# Side-chain replacements in an antibody Fv against an ACT domain-containing protein

The target was an ACT domain-containing protein from Virgisporangium aliadipatigenens, possibly a single domain of it.

Target sequence: MFGMLLQRVLLRLPDRPGSLGRVTMLMGRLGVDIHQVRVLARDGAHATDEFVVAVPGPVVGGCLVELLEEVEDVRVLGTWPVEESDDEWWPTPEKKAAPA

Starting Fv, heavy and light chains: VH: DVQLQESGPSLVKPSQTLSLTCSVTGDSISFNIWSWIRKFPGNRLEYMGYVLFKGKSHYNPSLKSRISITRDTSKNQYYLDLNSVTTEDTATYYCANLVSPYWGQGTLVTVSA VL: DIVLTQSPATLSVTPGNSVSLSCRASQSVNRYLHWYQQKSHESPRLLIKAASERDSGIPSRFSGSGSGTDFTLSINSVETEDFGMYFCQQIDELPYTFGGGTKLEIK

Predicted structure:
């Protein structure tokens, strides 16, 4: 994935079947490569999910945010570059232990 | 295969509105980013702007007061309107998606009195 | 707007020889630069994405290099179908901008 920009994206989306699929399909259409997805919280109606994604440039990264917010009941809570040299991207550096 | 096809007038008078259509086949225009690019005589390319799935648009600041890019998902088409044209708007106009990019074949529009 | 300056404006080459085309940006665009080929009466064809990644179906004789402000498209062993116009495009910030092009022609 030469020339890809690593970004962390925090989303709030409906907590029901198919919601994640719509988001990931849109990312695929934009050439975005999903490296990680973590569910950080659920409240019965919505989930807060963190994505680590590789985007094909900063303009597409901005367009991704705008397109995600066009999806019904999806909200971008924040985006951040993955701040690192070439070695700070870590698709495997740490695995979150599941609660009990 | 995704294909893009420009259509519209080849001749427009100064001060009029240039209106073009891009017809997209082989994929839905929903959940994608659709743009217009023009190539002037002398091979200078200019990115004009784009429209998102729900119709939100972004324009080159040099054109912002004159340009409108819109879409109609039921027809799988998106559109360019360029107001108040002058002879300096004579160019070949291309539709293209932002990402992959697929390009239309281009249509020459001449602005002449 | 980011200005991309391509040189040379015209490059004459005998088929079988190798060439390099230059694109220089007025500010860093990191790796966010595309290369296109446009033959007469055709739409642009994407060759190289993000400075160095060949697009699907592009022959291996095409390669890209560089980052920041200096970029090079290399064509090893030019073939007759390679003659035409070559453009760089920055995709680092809006509005996207293009270089003025290099015409590759038979010597």
């Amino acid at each position: 994935m030469f020339g890809m920009l690593l970004q962390r994206v925090l989303l709030r989306l409906p907590d029901r079947p198919g919601s994640l699929g719509r988001v990931t399909m849109l990312m695929g259409r934009l050439g975005v490569d999903i490296h990680q997805v973590r569910v950080l919280a659920r409240d019965g109606a919505h989930a807060t999910d963190e994505f680590v994604v590789a985007v094909p440039g900063p303009v597409v990264g901005g367009c991704l945010v705008e397109l995600l917010e066009e999806v019904e009941d999806v909200r971008v809570l924040g985006t951040w570059p993955v701040e690192e040299s070439d070695d700070e991207w870590w698709p495997t550096p740490e695995k979150k232990a599941a609660p009990a | 295969d995704v294909q893009l096809q420009e259509s519209g007038p080849s001749l427009v008078k100064p001060s009029q509105t240039l209106s073009l259509t891009c017809s997209v086949t082989g994929d839905s225009i929903s959940f994608n980013i659709w743009s217009w690019i023009r190539k002037f005589p002398g091979n200078r390319l200019e990115y004009m702007g784009y429209v998102l799935f729900k119709g939100k648009s972004h324009y080159n600041p040099s054109l912002k007061s004159r340009i409108s890019i819109t879409r109609d998902t039921s027809k799988n088409q998106y559109y360019l309107d360029l107001n108040s044209v002058t002879t300096e708007d004579t160019a070949t106009y291309y539709c293209a998606n932002l990402v992959s990019p697929y390009w239309g074949q281009g249509t020459l529009v001449t602005v002449s009195a | 707007d980011i200005v991309l300056t391509q040189s040379p404006a015209t490059l004459s080459v005998t088929p079988g020889n190798s060439v390099s085309l230059s694109c220089r940006a007025s500010q860093s665009v990191n790796r966010y630069l595309h290369w296109y080929q446009q033959k007469s009466h055709e739409s642009p064809r994407l060759l190289i994405k993000a400075a160095s990644e060949r697009d699907s179906g592009i022959p291996s004789r095409f390669s890209g290099s560089g980052s920041g402000t200096d970029f090079t498209l290399s064509i090893n062993s030019v073939e007759t179908e390679d003659f035409g116009m070559y453009f760089c495009q920055q995709i680092d910030e809006l509005p996207y901008t293009f270089g003025g092009g290099t015409k590759l022609e038979i010597k």

The site combined a helical surface (Leu26, Arg29, Leu30, Pro58, Val59, Val60, Cys63, Glu66, Leu67, Glu70) with nearby strand and loop residues (Gly3 to Leu5, Pro56, Gly57). Initially, the heavy chain covered the target's leucines, Cys63 and the charged residues around them, while the light chain met Gly3 and Gly57 to Val59.

Every structure and binding outcome here came from prediction, not measurement. Each round was compared with the parent, the best design up to that point. Numbering is sequential along each chain, and residues labelled heavy or light belong to the antibody.

## Round 1: heavy I33M + K56D

Heavy I33M + K56D left predicted affinity essentially unchanged, and the parent was kept. Heavy Ile33 had packed against target Leu30, Cys63 and Leu67, whereas methionine only grazed the surface. Heavy Asp56 brought negative charge near target Glu66 and Glu70, and heavy His58 lost its hydrogen bond to Glu66. These apparent drawbacks were not reflected in the outcome.

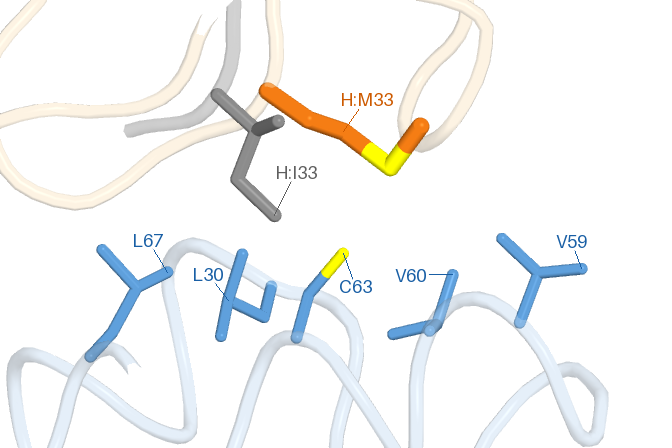
Heavy I33M, with the old side chain gray, the new one orange, and target Leu30, Val59, Val60, Cys63 and Leu67 blue. Here and below, any dashes link polar atoms that lie close in one sampled model; the discussion ignores those that don't recur across predictions.

## Round 2: heavy S30G + L52A

Heavy S30G + L52A matched the parent in silico without displacing it. Heavy position 30 gave up a marginal contact with target Arg29, and the short alanine lost the leucine's packing against Glu66, Leu67 and Glu70. Other contacts loosened too, although heavy Phe53 gained target Cys63, perhaps in partial compensation.

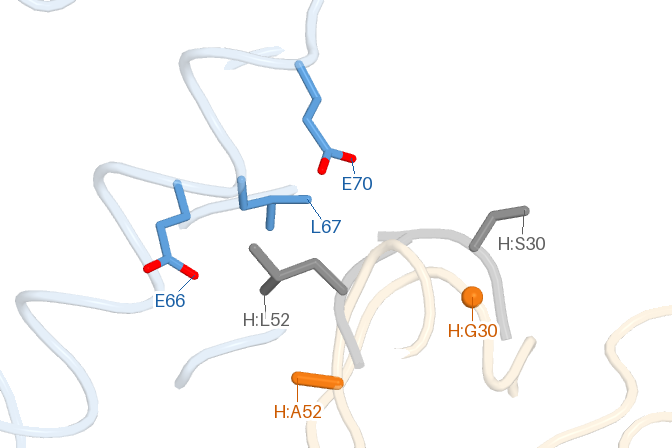
Heavy L52A and S30G with target Glu66, Leu67 and Glu70.

## Round 3: light Y32F + I91N

Light Y32F + I91N was expected to enhance affinity and became the parent. Light Tyr32 had rested on target Gly57 and Pro58; phenylalanine also reached Gly3 and Leu5. Light position 91 stayed marginal. A ring without a hydroxyl plausibly suited this nonpolar patch, but neither replacement was tested alone.

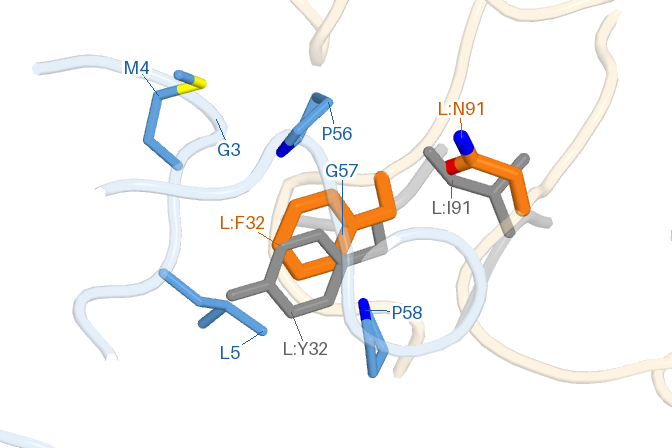
Light Y32F and I91N with target Gly3 to Leu5 and Pro56 to Pro58.

## Round 4: light E93F + Y96R

Light E93F + Y96R was expected to be a far weaker binder. Light Tyr96 had packed against target Val59, which light Glu93 only brushed. The variant could not be placed reliably on the target. A charged arginine beside valine was one possible cause, the bulky new phenylalanine another.

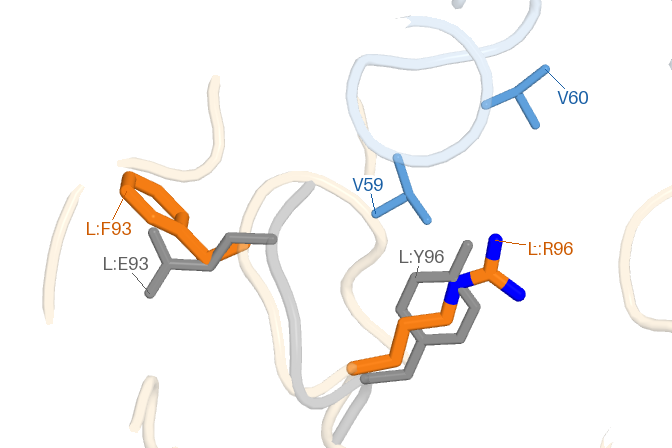
Light Y96R and E93F with target Val59 and Val60.

## Round 5: heavy V99L

Heavy V99L underperformed in silico and was set aside. Valine and leucine both packed against target Leu30, so the contacts did not explain the decline.

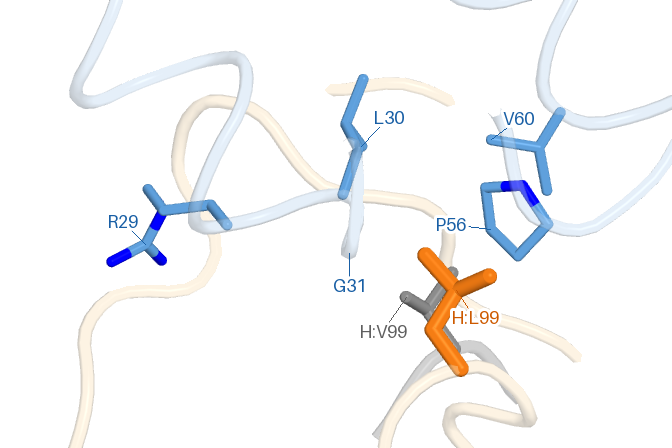
Heavy V99L with target Arg29, Leu30, Gly31, Pro56 and Val60.

## Round 6: light F32D

Light F32D was expected to reduce affinity sharply. The phenylalanine had covered target Gly3, Leu5, Gly57 and Pro58, and with aspartate no dependable binding mode emerged. Since both tyrosine and phenylalanine had been accommodated, the patch probably needed a broad ring and offered little to a small, charged group.

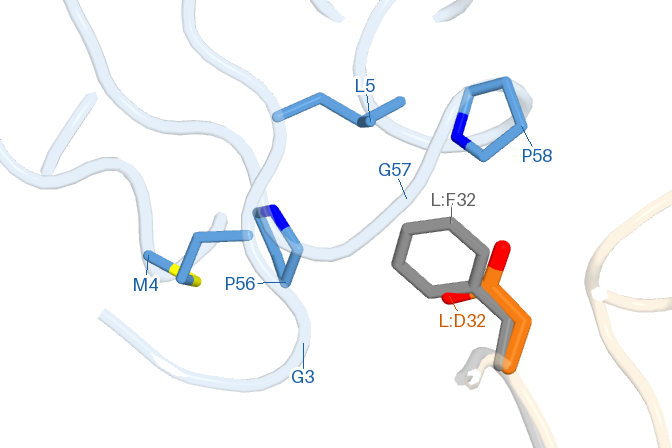
Light F32D, laid onto the parent's pose, with target Gly3 to Leu5 and Pro56 to Pro58.

## Round 7: heavy S30Y + V99F

With heavy S30Y + V99F, predicted affinity held level and the parent stayed. Heavy Tyr30, like serine, scarcely met target Arg29. Heavy Phe99 kept target Leu30 and added Val60 and Cys63, while heavy Phe31 gained contacts with Arg22, Met25 and Arg29. The wider footprint brought no evident benefit.

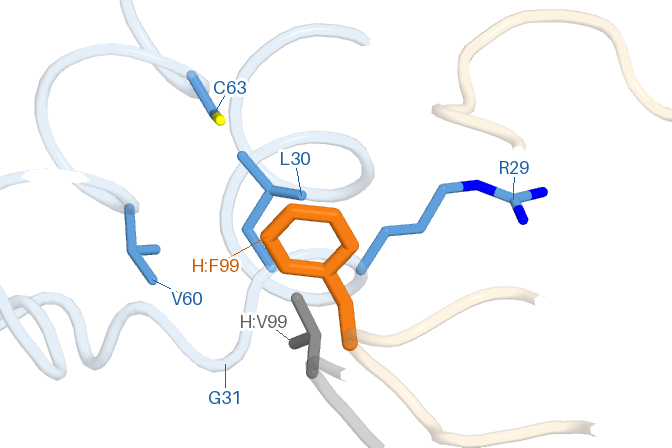
Heavy V99F with target Arg29, Leu30, Gly31, Val60 and Cys63.

## Round 8: light R31A + D92N

Light R31A + D92N was expected to be a stronger binder and was carried forward. Light Arg31 had grazed target Phe2 and Gly3, and alanine grazed only Gly3. Light position 92 remained loosely beside target Pro58 and Val59. Removing two charges from a nonpolar rim may have eased the shedding of water, though the contacts hardly changed.

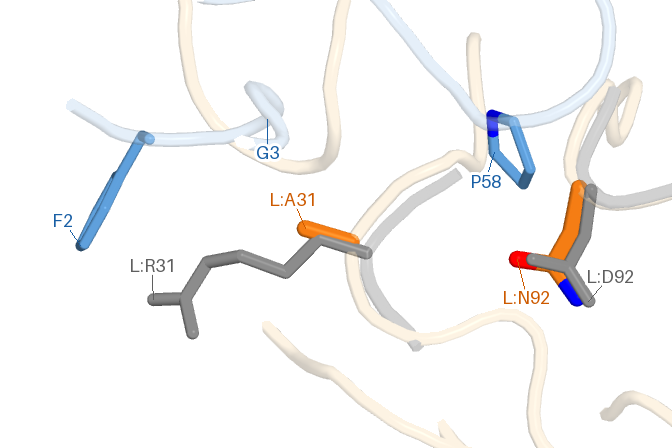
Light R31A and D92N with target Phe2, Gly3 and Pro58.

## Round 9: heavy K54S

Heavy K54S underperformed by a wide margin in silico. Serine still packed against target Glu70, but the backbone hydrogen bond that lysine had made to it disappeared. Heavy Ser28 also lost its backbone bond to target Arg29, and heavy Phe31 left Val71. Losing positive charge near the glutamates, or a shift of the loops, may have contributed.

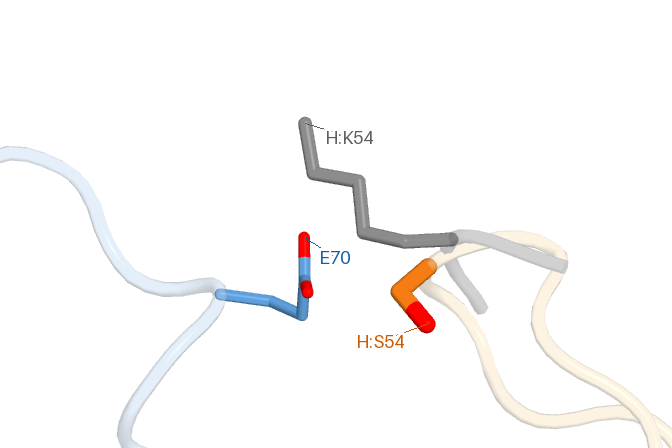
Heavy K54S with target Glu70.

## Round 10: heavy N32F + Y50L

A much weaker binder was expected from heavy N32F + Y50L. Heavy Phe32 packed against target Arg29, which asparagine had only skimmed, but heavy Leu50 lost the tyrosine's contact with Cys63. Heavy Leu52 gained Cys63 at the expense of Glu66, and the heavy Ser28 bond to Arg29 was lost. Either replacement could have disturbed the fit.

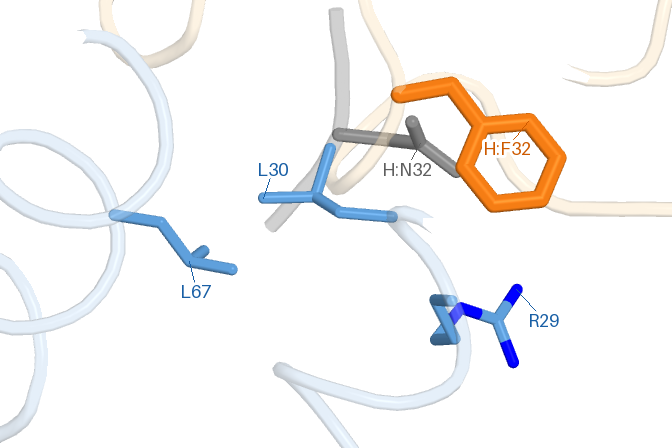
Heavy N32F with target Arg29, Leu30 and Leu67.

## Round 11: light L94V

Light L94V was expected to reduce affinity. Both side chains packed against target Val59, but in the variant heavy Lys56 lost its packing and salt bridge with target Glu66. The shorter valine may have altered how the whole Fv sat.

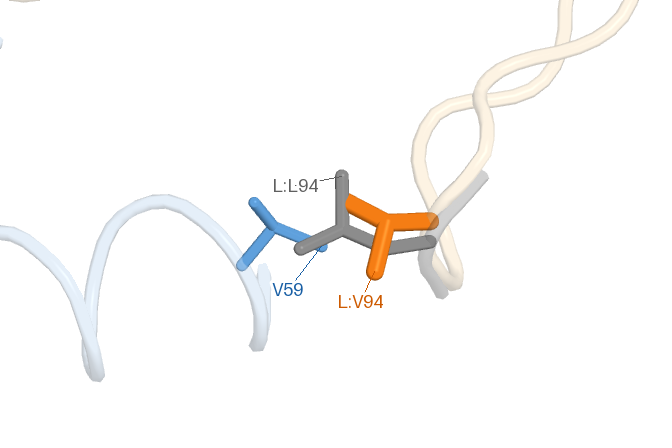
Light L94V with target Val59.

## Round 12: heavy F31D + V99Y

Heavy F31D + V99Y fell far below the parent in silico. Heavy Phe31 had packed against target Leu26 and Val71, and heavy Val99 against Leu30; the variant yielded no trustworthy complex. The earlier tolerance of a ring at heavy position 99 made aspartate on a hydrophobic surface the likelier cause, without excluding the tyrosine.

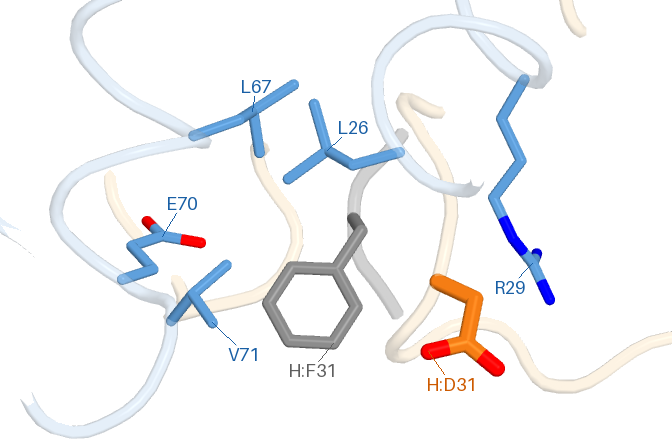
Heavy F31D, laid onto the parent's pose, with target Leu26, Arg29, Leu67, Glu70 and Val71.

## Round 13: heavy G55T + V99L

Heavy G55T + V99L outperformed the parent in silico and succeeded it. Heavy position 55 had no stable target contact before or after, and heavy position 99 stayed on Leu30. Elsewhere, heavy Phe31 moved from target Val71 to Leu67, heavy Asn32 bonded to the Arg29 backbone, heavy Leu52 gained Cys63, and heavy Lys54 released Glu70. Because V99L alone had underperformed in an earlier parent, the gain appeared to depend on context, perhaps on threonine reshaping its loop.

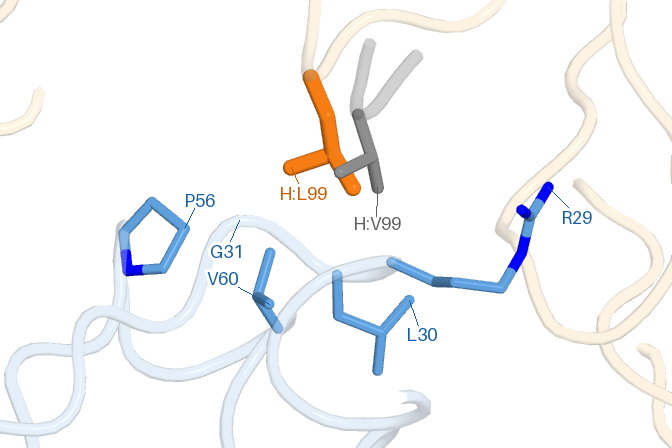
Heavy V99L with target Arg29, Leu30, Gly31, Pro56 and Val60.

## Round 14: heavy D27E + L52I

Heavy D27E + L52I was expected to reduce affinity greatly. The longer glutamate lost the salt bridge from heavy Asp27 to target Arg29, and the heavy Ser28 bond went too. Heavy Ile52 kept target Cys63 and Leu67 but lost Glu66. As alanine had been tolerated at heavy position 52, suspicion fell on the salt bridge, although isoleucine's branching might also have mattered.

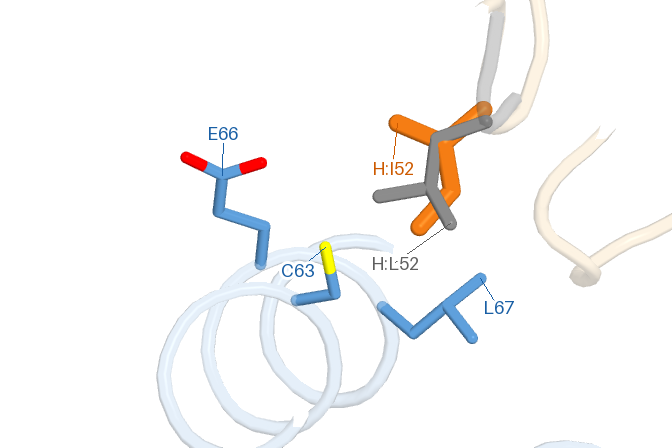
Heavy L52I with target Cys63, Glu66 and Leu67.

## Round 15: heavy F53S

Heavy F53S was expected to be a stronger binder and became the parent. Phenylalanine had packed against target Leu67 and Glu70. Serine instead hydrogen-bonded to Glu70, and heavy Thr55 now did likewise. Small hydroxyl donors apparently suited this carboxylate better than a ring did.

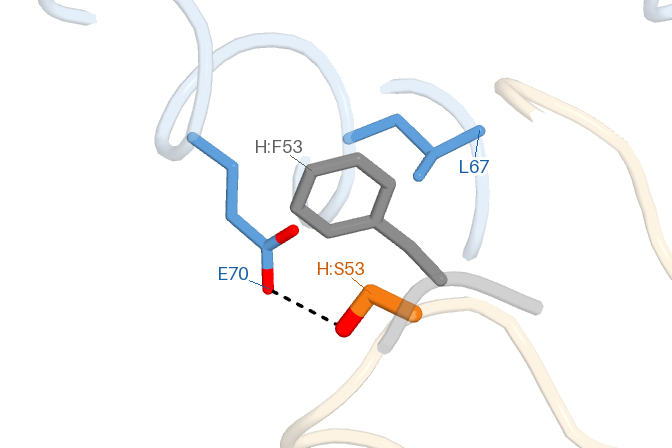
Heavy F53S with target Leu67 and Glu70.

## Round 16: heavy P101T

Heavy P101T underperformed severely in silico. Neither residue made a lasting target contact, yet heavy Thr55 lost its bond to target Glu70. Proline restricts the backbone, so it may have held the third heavy-chain loop in a useful shape.

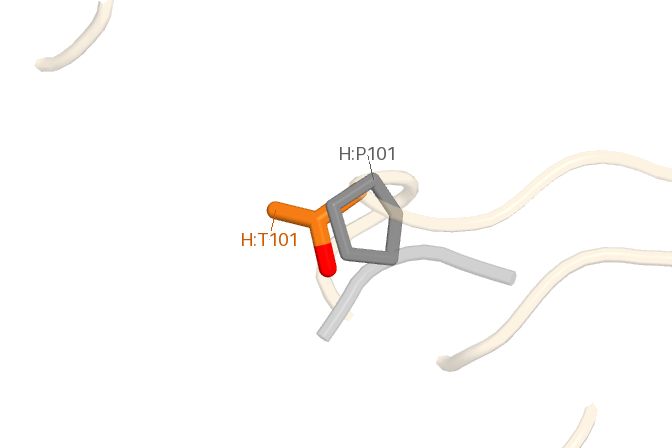
Heavy P101T, with no target residue close enough to be drawn.

## Round 17: light D55M

Light D55M made no appreciable difference to predicted affinity, and the parent was retained. Neither side chain engaged the target consistently.

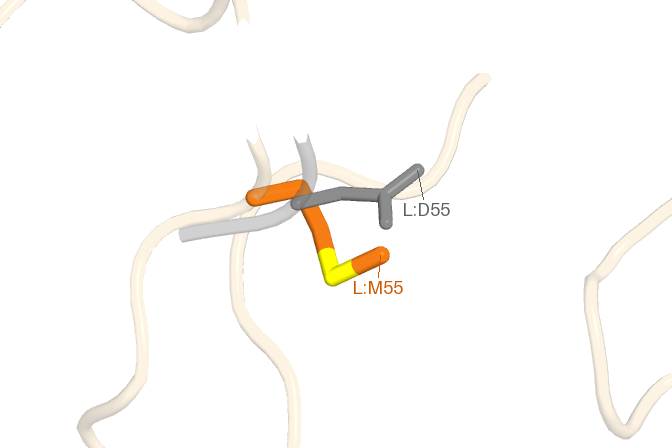
Light D55M, with no target residue near enough to appear.

## The resulting design

The best design, from round 15, carried heavy F53S + G55T + V99L and light R31A + Y32F + I91N + D92N. It far outperformed the starting Fv in silico, and its interface was predicted with confidence.

Final sequences: VH: DVQLQESGPSLVKPSQTLSLTCSVTGDSISFNIWSWIRKFPGNRLEYMGYVLSKTKSHYNPSLKSRISITRDTSKNQYYLDLNSVTTEDTATYYCANLLSPYWGQGTLVTVSA VL: DIVLTQSPATLSVTPGNSVSLSCRASQSVNAFLHWYQQKSHESPRLLIKAASERDSGIPSRFSGSGSGTDFTLSINSVETEDFGMYFCQQNNELPYTFGGGTKLEIK

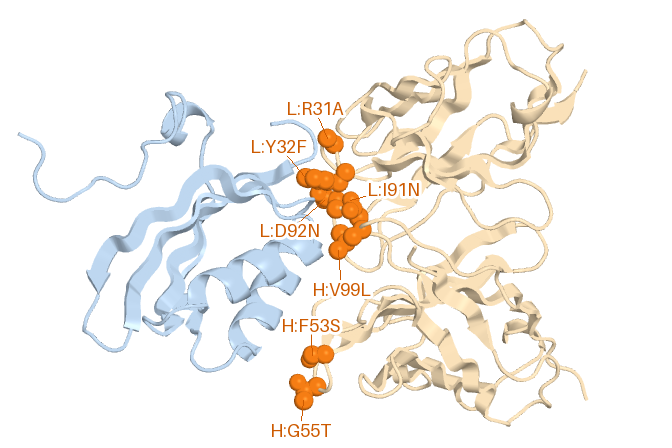
The final complex, with the target pale blue, the binder pale orange, and side chains differing from the start as orange spheres.

## What the predictions favored

The predictions favored a hydrophobic centre with polar partners at its edges. On the light chain, that meant an aromatic Phe32 over target Gly3, Leu5, Gly57 and Pro58, Leu94 and Tyr96 against Val59, and neutral residues nearby. On the heavy chain, Phe31, Ile33, Tyr50, Leu52 and Leu99 covered target Leu26, Leu30, Val60, Cys63 and Leu67, with some latitude at positions 33, 52 and 99. At the edges, heavy Asp27 paired with target Arg29, the hydroxyls of heavy Ser53 and Thr55 bonded to Glu70, and heavy Lys56 lay against Glu66 and Glu70.

The predictions argued against aspartate at light position 32, shortening light Leu94, serine at heavy position 54 and threonine in place of heavy Pro101. Paired replacements also counselled caution over charge at heavy position 31 or light position 96, and over altering heavy Asp27 or Tyr50. Added contacts alone did not ensure higher predicted affinity.